Biochemist: Which surface does this antibody Fv cover on its target, the methylated-DNA--[protein]-cysteine S-methyltransferase from Alcaligenaceae?

The target sequence is MAIFLRTRDELAEYFDGTRQMFSVPLLLEGSAFQKKVWRALLDIPYGEYVSYGDIAVAVGMQRKHARPVGTAVGQNPITIIVPCHRVLAGSGRLNGYTGGLDRKLALLQREGFDLH

The starting Fv is VH: QVQLQQSDAELVKPGASVKISCKASGYNDTSYRYHWAKQKPEQGLEWIGYILMKYGTIKYNEKFKGKATLTADKSSSTAYMQLNSLTSEDSAVYFCKRGYFSHWGQGTTLTVSS VL: DIQMTQSPASLSVSVGETVTITCRASENIHRQLAWYQQKQGKSPQLLVYAASRLADGVPSRFSGSGSGTQYSLKINSLQSEDFGSYYCQHHDIETWTFGGGTRLEIK

This is the structural model for those sequences.
């Protein structure tokens, strides 16, 4: 109960612009590789972005082997709090995510980016 | 709010090299891009490039490849820019900036004098 | 490479006047445009980001507008502290490009 209320309150603060970092504890369930990727996402600050290749490096892979990273990023179970929206293609384009593109753009715009 | 402290002004001779520092004292500093810009007297700003310390990512403006070398010391949250083969055209104020929303550093004046 | 053309290069105006500075991009920059104020001997200070969003602490007499290739900074009811240089900046995800600047002089 307390964690649910805390999470609701932190999300409300994020959307009203007063919170840039989440403090709620997270239980991330998935493969060892998925969890490694999702934990690397948590290091991306509000107002910054990284490439899929950057995340590949963070999890001990070569930059050119970013495709499995992209798959795991898309399987993120806790969007917003685990900031998968802050990962972009090397060109800075949002394409490649059919179901999440509008939400990804809206979150980036809230964080100060006006991308298309 | 992050503070960016740049190294002191430099007076150097043509042909020398110089290394300018930008020390951050904020939170999670190594996860941000550190951008560099050049401003000649009475002129505009030119973007030089960035370094993203945590992932080792560096991007240069093509105009500055070979002139500038960007490095960092993650343990001290310090970004560096080395300028090589200095000429009078390199005399300028150089600024660093952490990420999109932070303030710029105070600037480092470089004077290249024969 | 994207080129940013800023105009005018300079102007002299009186306190209380309204000033408009323009910035033209060589291609659509999708409102990824910032405006900075720089006073002599100081570092640039952010005024506007994302073409029209006012940075924290910036007076409401400043406003940004535009889309596509054409952008403007407007200063209503100019104050004596507003003199200095103004720069537009394209903030692409990977690269930055600055306009040539506008020197605003107060009579």
């Amino acid at each position: 109960m307390a964690i649910f209320l805390r999470t609701r309150d932190e999300l409300a603060e994020y959307f009203d612009g007063t919170r840039q970092m989440f403090s709620v504890p997270l239980l991330l369930e998935g493969s060892a590789f998925q969890k490694k990727v999702w934990r690397a996402l948590l290091d991306i600050p509000y107002g910054e972005y990284v490439s899929y290749g950057d995340i590949a490096v963070a999890v001990g892979m070569q930059r050119k082997h970013a495709r499995p990273v992209g798959t795991a990023v898309g399987q993120n179970p806790i969007t917003i709090i685990v900031p998968c929206h802050r990962v972009l293609a090397g060109s800075g384009r949002l394409n490649g995510y059919t179901g999440g593109l509008d939400r990804k753009l809206a979150l980036l715009q809230r964080e100060g980016f006006d991308l298309h | 709010q992050v503070q960016l402290q740049q190294s002191d002004a430099e007076l150097v001779k043509p042909g020398a090299s110089v290394k300018i520092s930008c020390k951050a004292s904020g939170y999670n500093d190594t996860s941000y891009r550190y951008h560099w810009a050049k401003q000649k007297p009475e002129q505009g700003l030119e973007w030089i490039g960035y370094i993203l310390m945590k992932y080792g990512t560096i991007k240069y403006n093509e105009k500055f490849k070979g002139k500038a070398t960007l490095t960092a010391d993650k343990s001290s949250s310090t970004a560096y820019m080395q300028l090589n083969s200095l000429t009078s055209e390199d005399s300028a104020v150089y600024f660093c900036k952490r990420g999109y929303f932070s303030h710029w550093g105070q600037g480092t004046t470089l004077t290249v004098s024969s | 490479d994207i080129q940013m053309t800023q105009s005018p290069a300079s102007l002299s105006v009186s306190v209380g006047e309204t000033v408009t500075i323009t910035c033209r991009a060589s291609e659509n920059i999708h409102r990824q445009l910032a405006w900075y104020q720089q006073k002599q001997g100081k570092s640039p200070q952010l005024l506007v980001y994302a073409a029209s969003r006012l940075a924290d602490g910036v007076p409401s007499r400043f406003s940004g507008s535009g889309s596509g290739t054409q952008y403007s900074l407007k200063i209503n009811s100019l104050q004596s502290e507003d003199f200095g240089s103004y720069y537009c900046q394209h903030h692409d995800i990977e690269t930055w490009t600055f306009g040539g600047g506008t020197r605003l002089e107060i009579k």

Structural biologist: It covers a patch of loops and helices with several acidic side chains. The structures and binding outcomes here are all computer predictions, not measurements. HC and LC mark the binder's heavy and light chains, each numbered sequentially; residues without a chain label are the target's. The template is the best design so far.

Biochemist: HC Arg33 forms a salt bridge with target Glu48 and hydrogen-bonds to the Tyr49 backbone, while LC Arg31 grazes Asp114. Does HC Arg33→Ala with LC Arg31→Asn favour or disfavour binding?

Structural biologist: It strongly disfavours predicted binding, and no reliable pose emerges. Losing the salt bridge is a plausible cause, but this variant cannot separate the two changes.

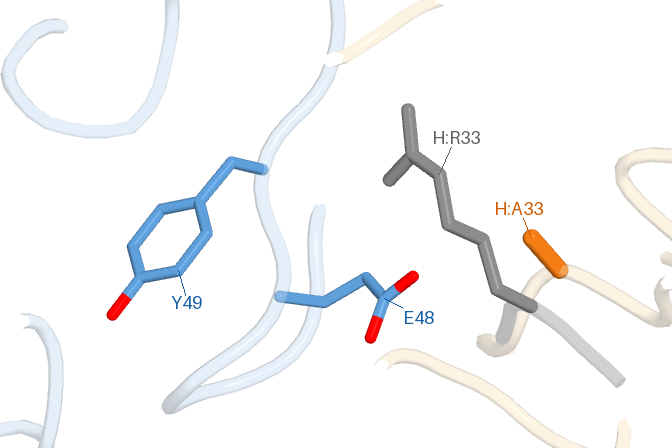
HC Arg33→Ala beside Glu48 and Tyr49, with the old side chain gray, the new one orange and target residues blue. The close-ups each come from a single predicted structure, whose polar contacts are dashed; some don't hold up in repeat predictions, and the text doesn't count them.

Biochemist: LC Gln32 rests against target Asp114. How does binding shift, if at all, with LC Gln32→Tyr?

Structural biologist: Predicted binding hardly shifts, so the template stays. The tyrosine reaches Gly112, Phe113 and Asp114 and hydrogen-bonds to the Phe113 backbone, but the extra contact brings no evident benefit.

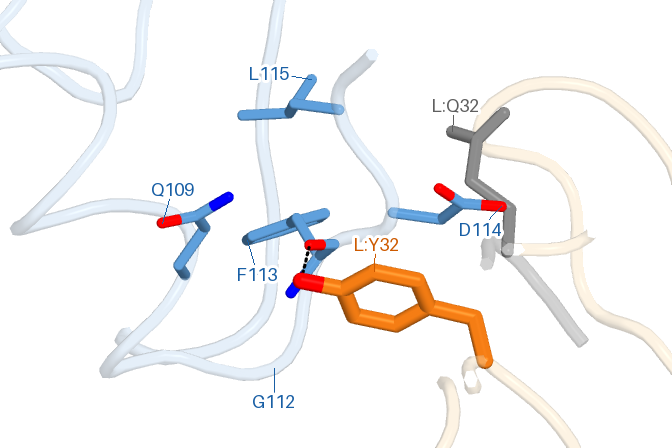
LC Gln32→Tyr beside target Gly112, Phe113 and Asp114.

Biochemist: Does LC Gln32→Asn, at that same contact with Asp114, weaken or strengthen binding?

Structural biologist: It strengthens predicted binding and becomes the template. Asparagine keeps the contact and adds a hydrogen bond to the Asp114 backbone, while LC Arg53 settles against Arg110. The shorter side chain probably places its amide better.

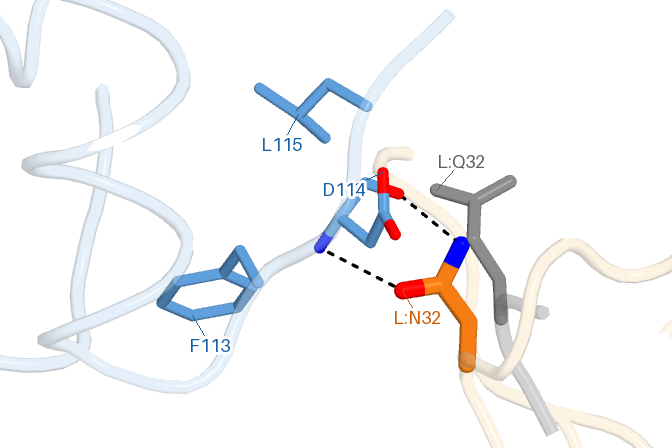
LC Gln32→Asn beside target Phe113, Asp114 and Leu115.

Biochemist: LC Asp92 skims target Tyr49. LC Ile93 makes a backbone hydrogen bond to that tyrosine and lies against it, Leu88 and Gly92. Would one anticipate weaker binding from LC Asp92→Phe with LC Ile93→Leu?

Structural biologist: No, better binding is predicted, and both changes carry forward. LC Phe92 finds no lasting partner, LC Leu93 meets target Arg93, and LC Glu94 now lies against target Tyr49. The loop may sit more comfortably, though neither change can take the credit from this variant alone.

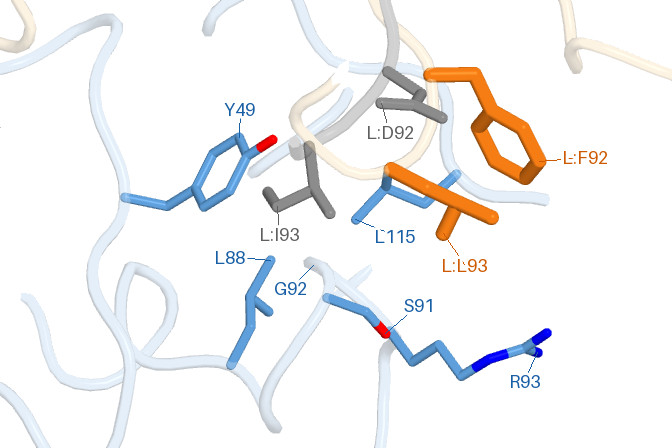
LC Asp92→Phe and LC Ile93→Leu near target Tyr49, Leu88, Gly92 and Arg93.

Biochemist: LC His91 leans on target Phe113. Summarise the binding consequence of LC His91→Tyr.

Structural biologist: Enhanced binding is predicted, making this the template. Tyrosine keeps the Phe113 contact and hydrogen-bonds to the Gly112 backbone. Its hydroxyl plausibly reaches a partner too distant for histidine.

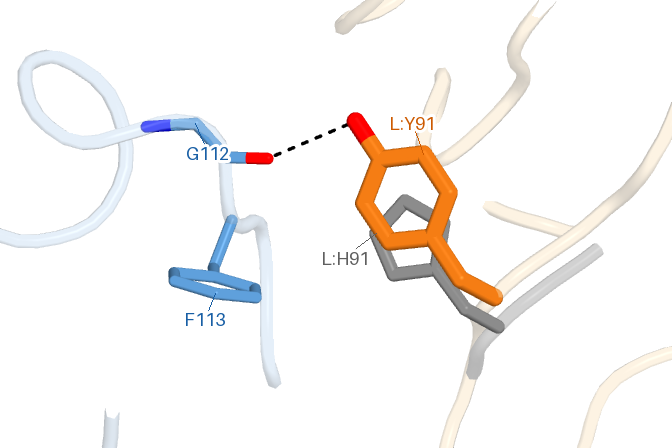
LC His91→Tyr beside target Gly112 and Phe113.

Biochemist: HC Gly99 just brushes target Glu48, and HC Tyr100 lies against Glu48 and Phe113. Comment on whether HC Gly99→His with HC Tyr100→Leu favours binding.

Structural biologist: It disfavours predicted binding. The histidine touches Gly47 and Glu48 and bonds to the Gly47 backbone, but the leucine has no stable contact, and neighbouring HC Phe101 lets go of Gly47, Gly112 and Phe113. The lost aromatic packing probably outweighs the new bond.

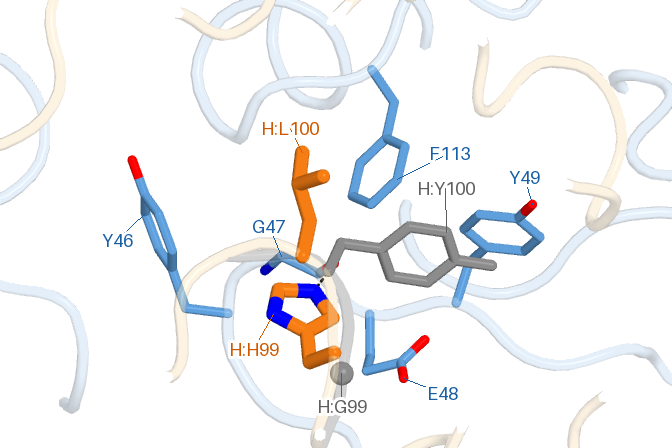
HC Gly99→His and HC Tyr100→Leu near target Gly47, Glu48 and Phe113.

Biochemist: LC His30 sits against target Asp114 and His116, and LC Phe92 grazes Asp114. How does binding shift with LC His30→Lys plus LC Phe92→Asp?

Structural biologist: No real shift is predicted, and the template stands. Lysine keeps the histidine's partners, while the aspartate engages nothing consistently. No salt bridge to Asp114 appears, which may be why the lysine's charge adds little.

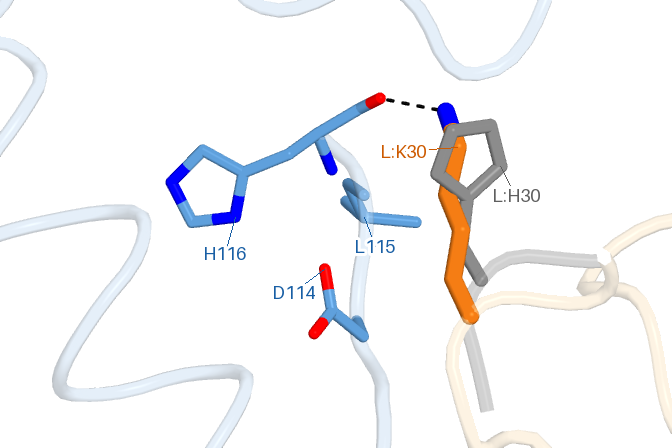
LC His30→Lys beside target Asp114, Leu115 and His116.

Biochemist: Does LC Phe92→Asp alone, removing that glancing ring, weaken or strengthen binding?

Structural biologist: Neither; computed binding is steady, and the template keeps phenylalanine. Aspartate has no lasting contact, and LC Leu93 takes over from LC Glu94 at target Tyr49. Since this restores the starting residue without evident cost, the earlier paired gain probably owes more to LC Leu93.

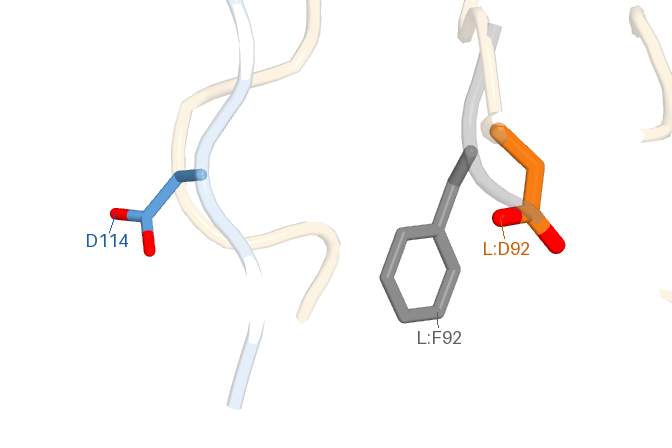
LC Phe92→Asp near target Asp114.

Biochemist: HC Lys54 makes a salt bridge with target Asp43. Would one anticipate HC Lys54→Arg binding less well than the template?

Structural biologist: No, comparable binding is expected, so lysine stays. Arginine makes the same bridge, suggesting that either positive side chain serves.

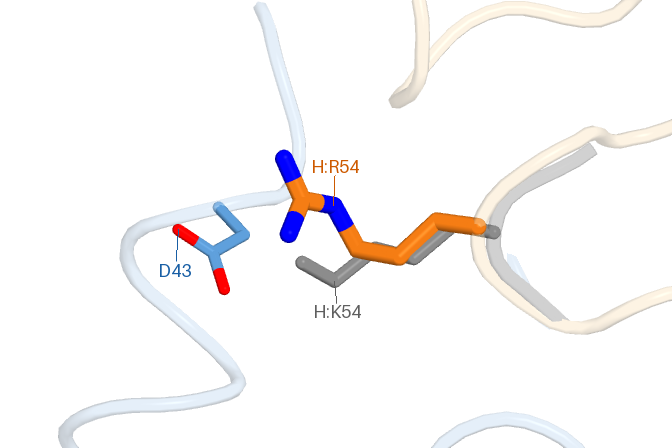
HC Lys54→Arg beside target Asp43.

Biochemist: Summarise the consequence of HC Arg33→Leu, where the arginine holds target Glu48 and the Tyr49 backbone.

Structural biologist: Greatly reduced binding is predicted, with no dependable pose. Here the arginine's loss is isolated. Leucine, like alanine, offers neither charge nor side-chain hydrogen bonds, so those interactions probably anchor the interface.

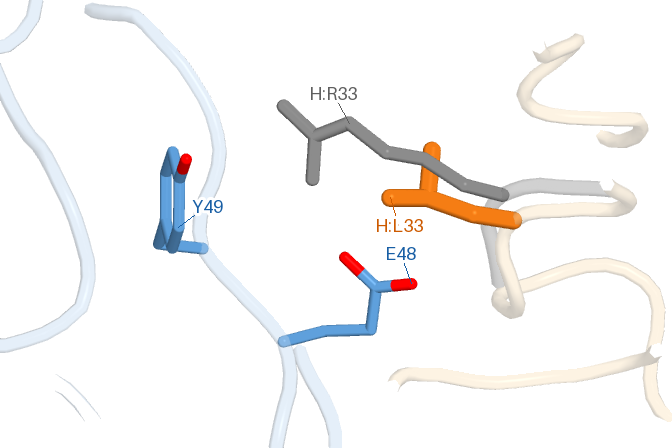
HC Arg33→Leu, overlaid on the template's pose, beside target Glu48 and Tyr49.

Biochemist: Does combining HC Lys54→Arg, at the Asp43 bridge, with LC His30→Lys, against Asp114 and His116, favour or disfavour binding?

Structural biologist: It is predicted to do neither, and the pair is not kept. Arginine preserves the bridge, while lysine only skims Asp114 and His116, suggesting that close packing there matters little.

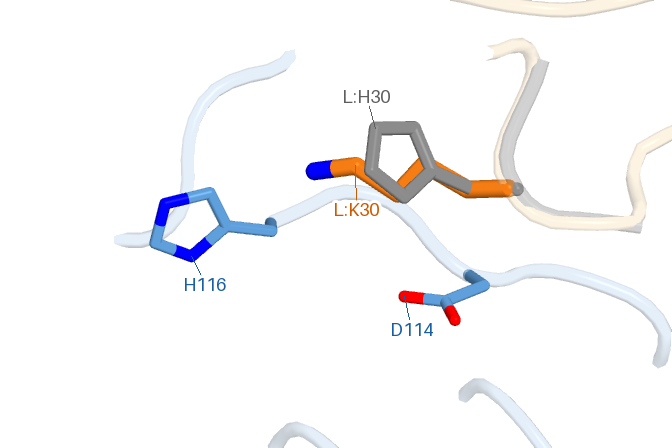
LC His30→Lys beside target Asp114 and His116.

Biochemist: HC Tyr55 nestles against target Val50, Asp54 and Ala58, with a backbone hydrogen bond to Arg63. How does binding shift with HC Tyr55→Trp?

Structural biologist: Predicted binding shifts downward. Tryptophan additionally reaches Asp43, Ile44 and Ile55, but the Arg63 bond goes, as does the backbone bond from LC Glu94 to target Tyr49. The larger ring may buy its contact by displacing polar interactions.

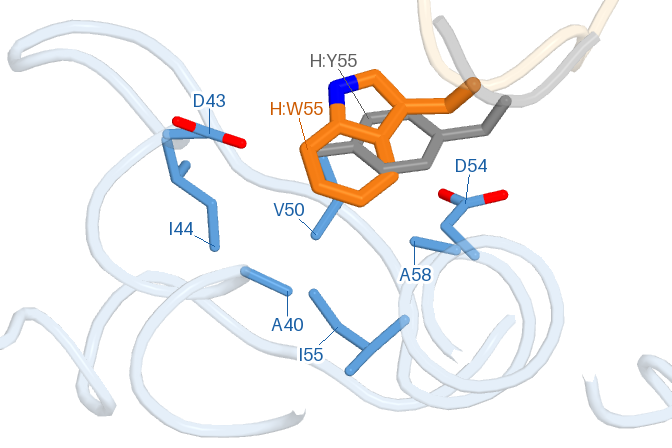
HC Tyr55→Trp among target Asp43, Ile44, Val50, Asp54, Ile55 and Ala58.

Biochemist: HC Phe101 covers target Gly47, Gly112 and Phe113. Does HC Phe101→Tyr, together with HC Arg33→Leu at the Glu48 bridge, weaken or strengthen binding?

Structural biologist: It sharply weakens predicted binding, leaving no trustworthy pose. HC Arg33→Leu does that by itself, so all this says of the tyrosine is that it offers no rescue.

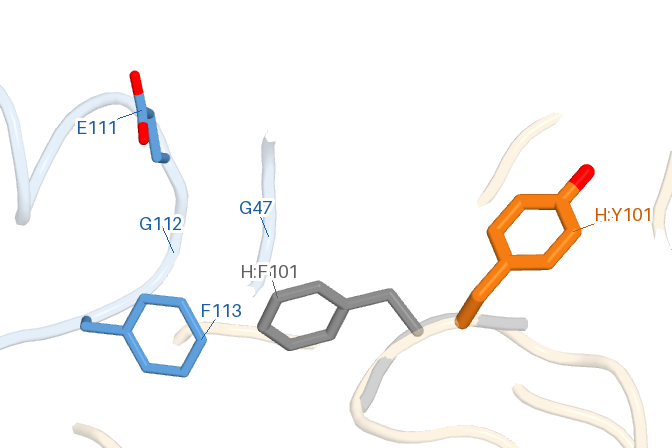
HC Phe101→Tyr, overlaid on the template's pose, near target Gly47, Gly112 and Phe113.

Biochemist: LC Asn32 touches target Asp114 and bonds to its backbone. Would one anticipate weaker binding with LC Asn32→Phe?

Structural biologist: Yes, much weaker binding is predicted. The ring contacts Phe113, Asp114 and Leu115 but cannot make the hydrogen bond, and LC Glu94 loses its bond to target Tyr49. Tyrosine, which matches glutamine in an earlier template, does bond to the backbone, so missing polarity seems a likelier cause than bulk alone.

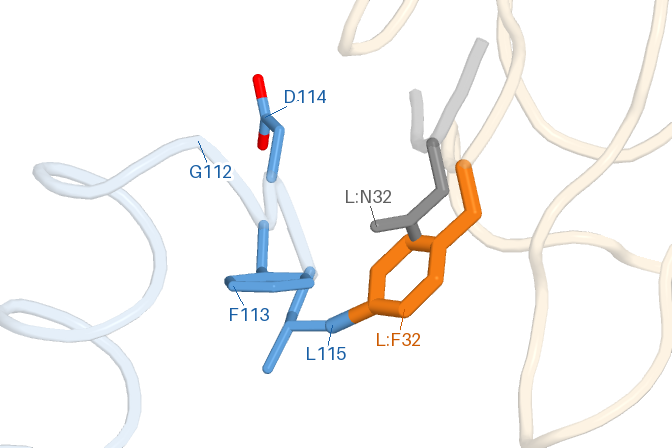
LC Asn32→Phe beside target Phe113, Asp114 and Leu115.

Biochemist: LC Arg53 hydrogen-bonds to the backbone of target Gln109 and Arg110. Summarise the consequence of LC Arg53→Glu.

Structural biologist: Markedly reduced binding is computed. Glutamate holds no stable contact, the pose moves, HC Tyr27 leaves Met21, and HC Asn28 and HC Ser31 lose their bonds to the Asp43 backbone. Carbonyls near the end of a helix suit a positive donor and would probably repel a carboxylate.

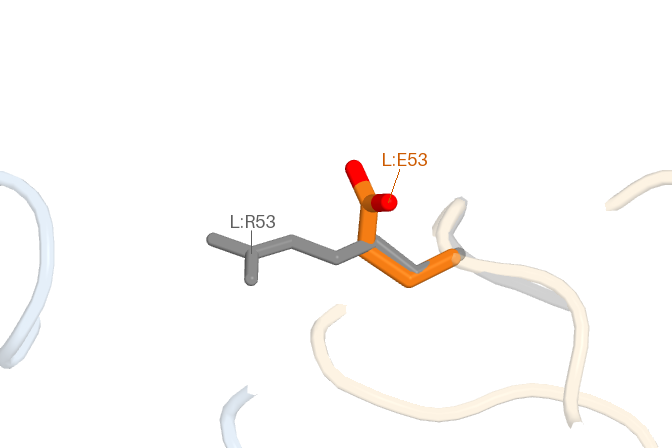
LC Arg53→Glu, with the old binder overlaid on the new pose and no target residue near enough to draw.

Biochemist: HC Tyr32 rests on target Pro45 and Glu48. Does HC Tyr32→Lys favour or disfavour binding?

Structural biologist: It disfavours modelled binding. Lysine touches the same residues without forming a salt bridge, while HC Tyr27 loses Met21 and HC Asn28 its bond to Asp43. The flat ring probably fits proline better and braces this loop.

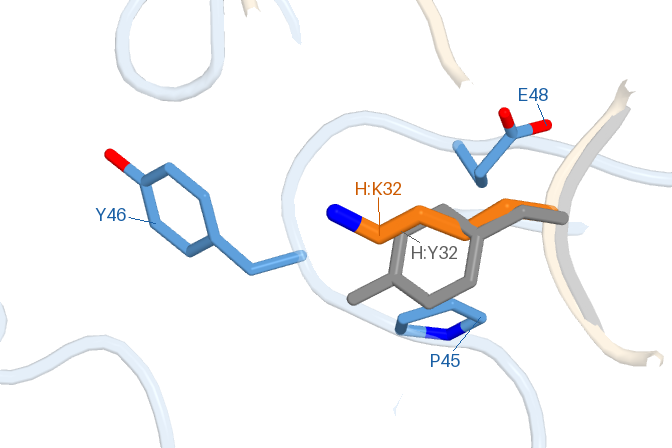
HC Tyr32→Lys beside target Pro45, Tyr46 and Glu48.

Biochemist: How does binding shift with HC Phe101→Tyr alone, where the ring meets Gly47, Gly112 and Phe113?

Structural biologist: It shifts downward in the prediction. Tyrosine makes no persistent contact, HC Tyr100 loses Glu48, and LC Tyr49 loses Gly112. This close fit against glycines seems to leave no room for a hydroxyl.

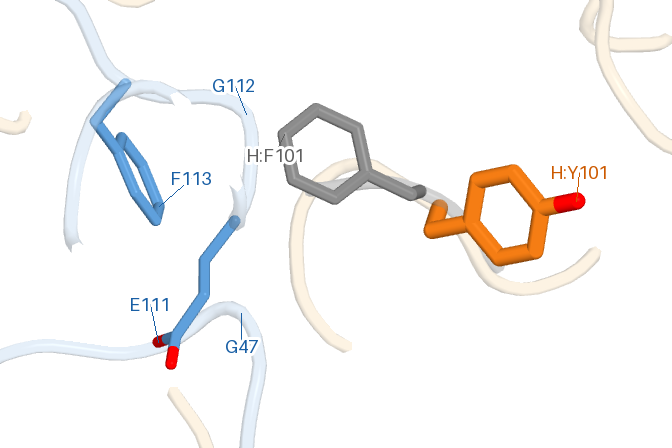
HC Phe101→Tyr near target Gly47, Glu111, Gly112 and Phe113.

Biochemist: HC Ser31 bonds to the target's Asp43 backbone and touches Pro45. Does HC Ser31→Gly weaken or strengthen binding?

Structural biologist: Neither; predicted binding holds steady, and serine stays. Glycine only brushes Asp43, Pro45 and Glu48, while HC Leu52 gains contact with Val50 and LC Glu94 with target Ser91. Either the serine's bond is dispensable or those gains offset its loss.

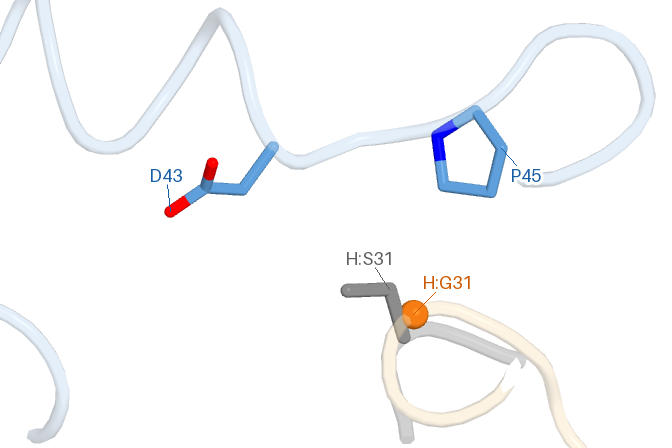
HC Ser31→Gly beside target Asp43 and Pro45.

Biochemist: Which design comes out best overall?

Structural biologist: The template carrying LC Gln32→Asn, LC His91→Tyr, LC Asp92→Phe and LC Ile93→Leu. Its predicted binding is far better than the starting design's, and its interface is modelled with confidence.

Its sequence is VH: QVQLQQSDAELVKPGASVKISCKASGYNDTSYRYHWAKQKPEQGLEWIGYILMKYGTIKYNEKFKGKATLTADKSSSTAYMQLNSLTSEDSAVYFCKRGYFSHWGQGTTLTVSS VL: DIQMTQSPASLSVSVGETVTITCRASENIHRNLAWYQQKQGKSPQLLVYAASRLADGVPSRFSGSGSGTQYSLKINSLQSEDFGSYYCQHYFLETWTFGGGTRLEIK

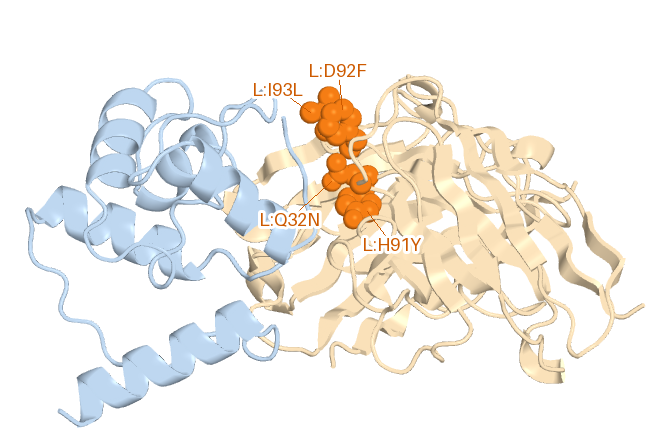
The final complex, with the target pale blue, the binder pale orange and side chains that differ from the start as orange spheres.

Biochemist: What does this target want from a binder?

Structural biologist: The predictions favour arginine at HC 33, for target Glu48 and the Tyr49 backbone, and at LC 53, for the backbone of Gln109 and Arg110. They reward polar side chains of the right reach along the target's backbone: LC Asn32 at Asp114 and LC Tyr91 at Gly112. They also favour fitted aromatic rings, with HC Tyr32 on Pro45, HC Tyr55 on Val50 and Ala58, and HC Phe101 on Gly47, Gly112 and Phe113. HC Tyr100 and LC Leu93 probably help, though neither is changed alone.

HC 54 accepts lysine or arginine, and HC 31, LC 30 and LC 92 tolerate the alternatives tried. The predictions argue against losing either anchoring arginine, placing a nonpolar ring at LC 32, swapping HC Tyr32 for lysine, or enlarging the rings at HC 55 and HC 101. Touching more of this surface does not by itself improve predicted binding.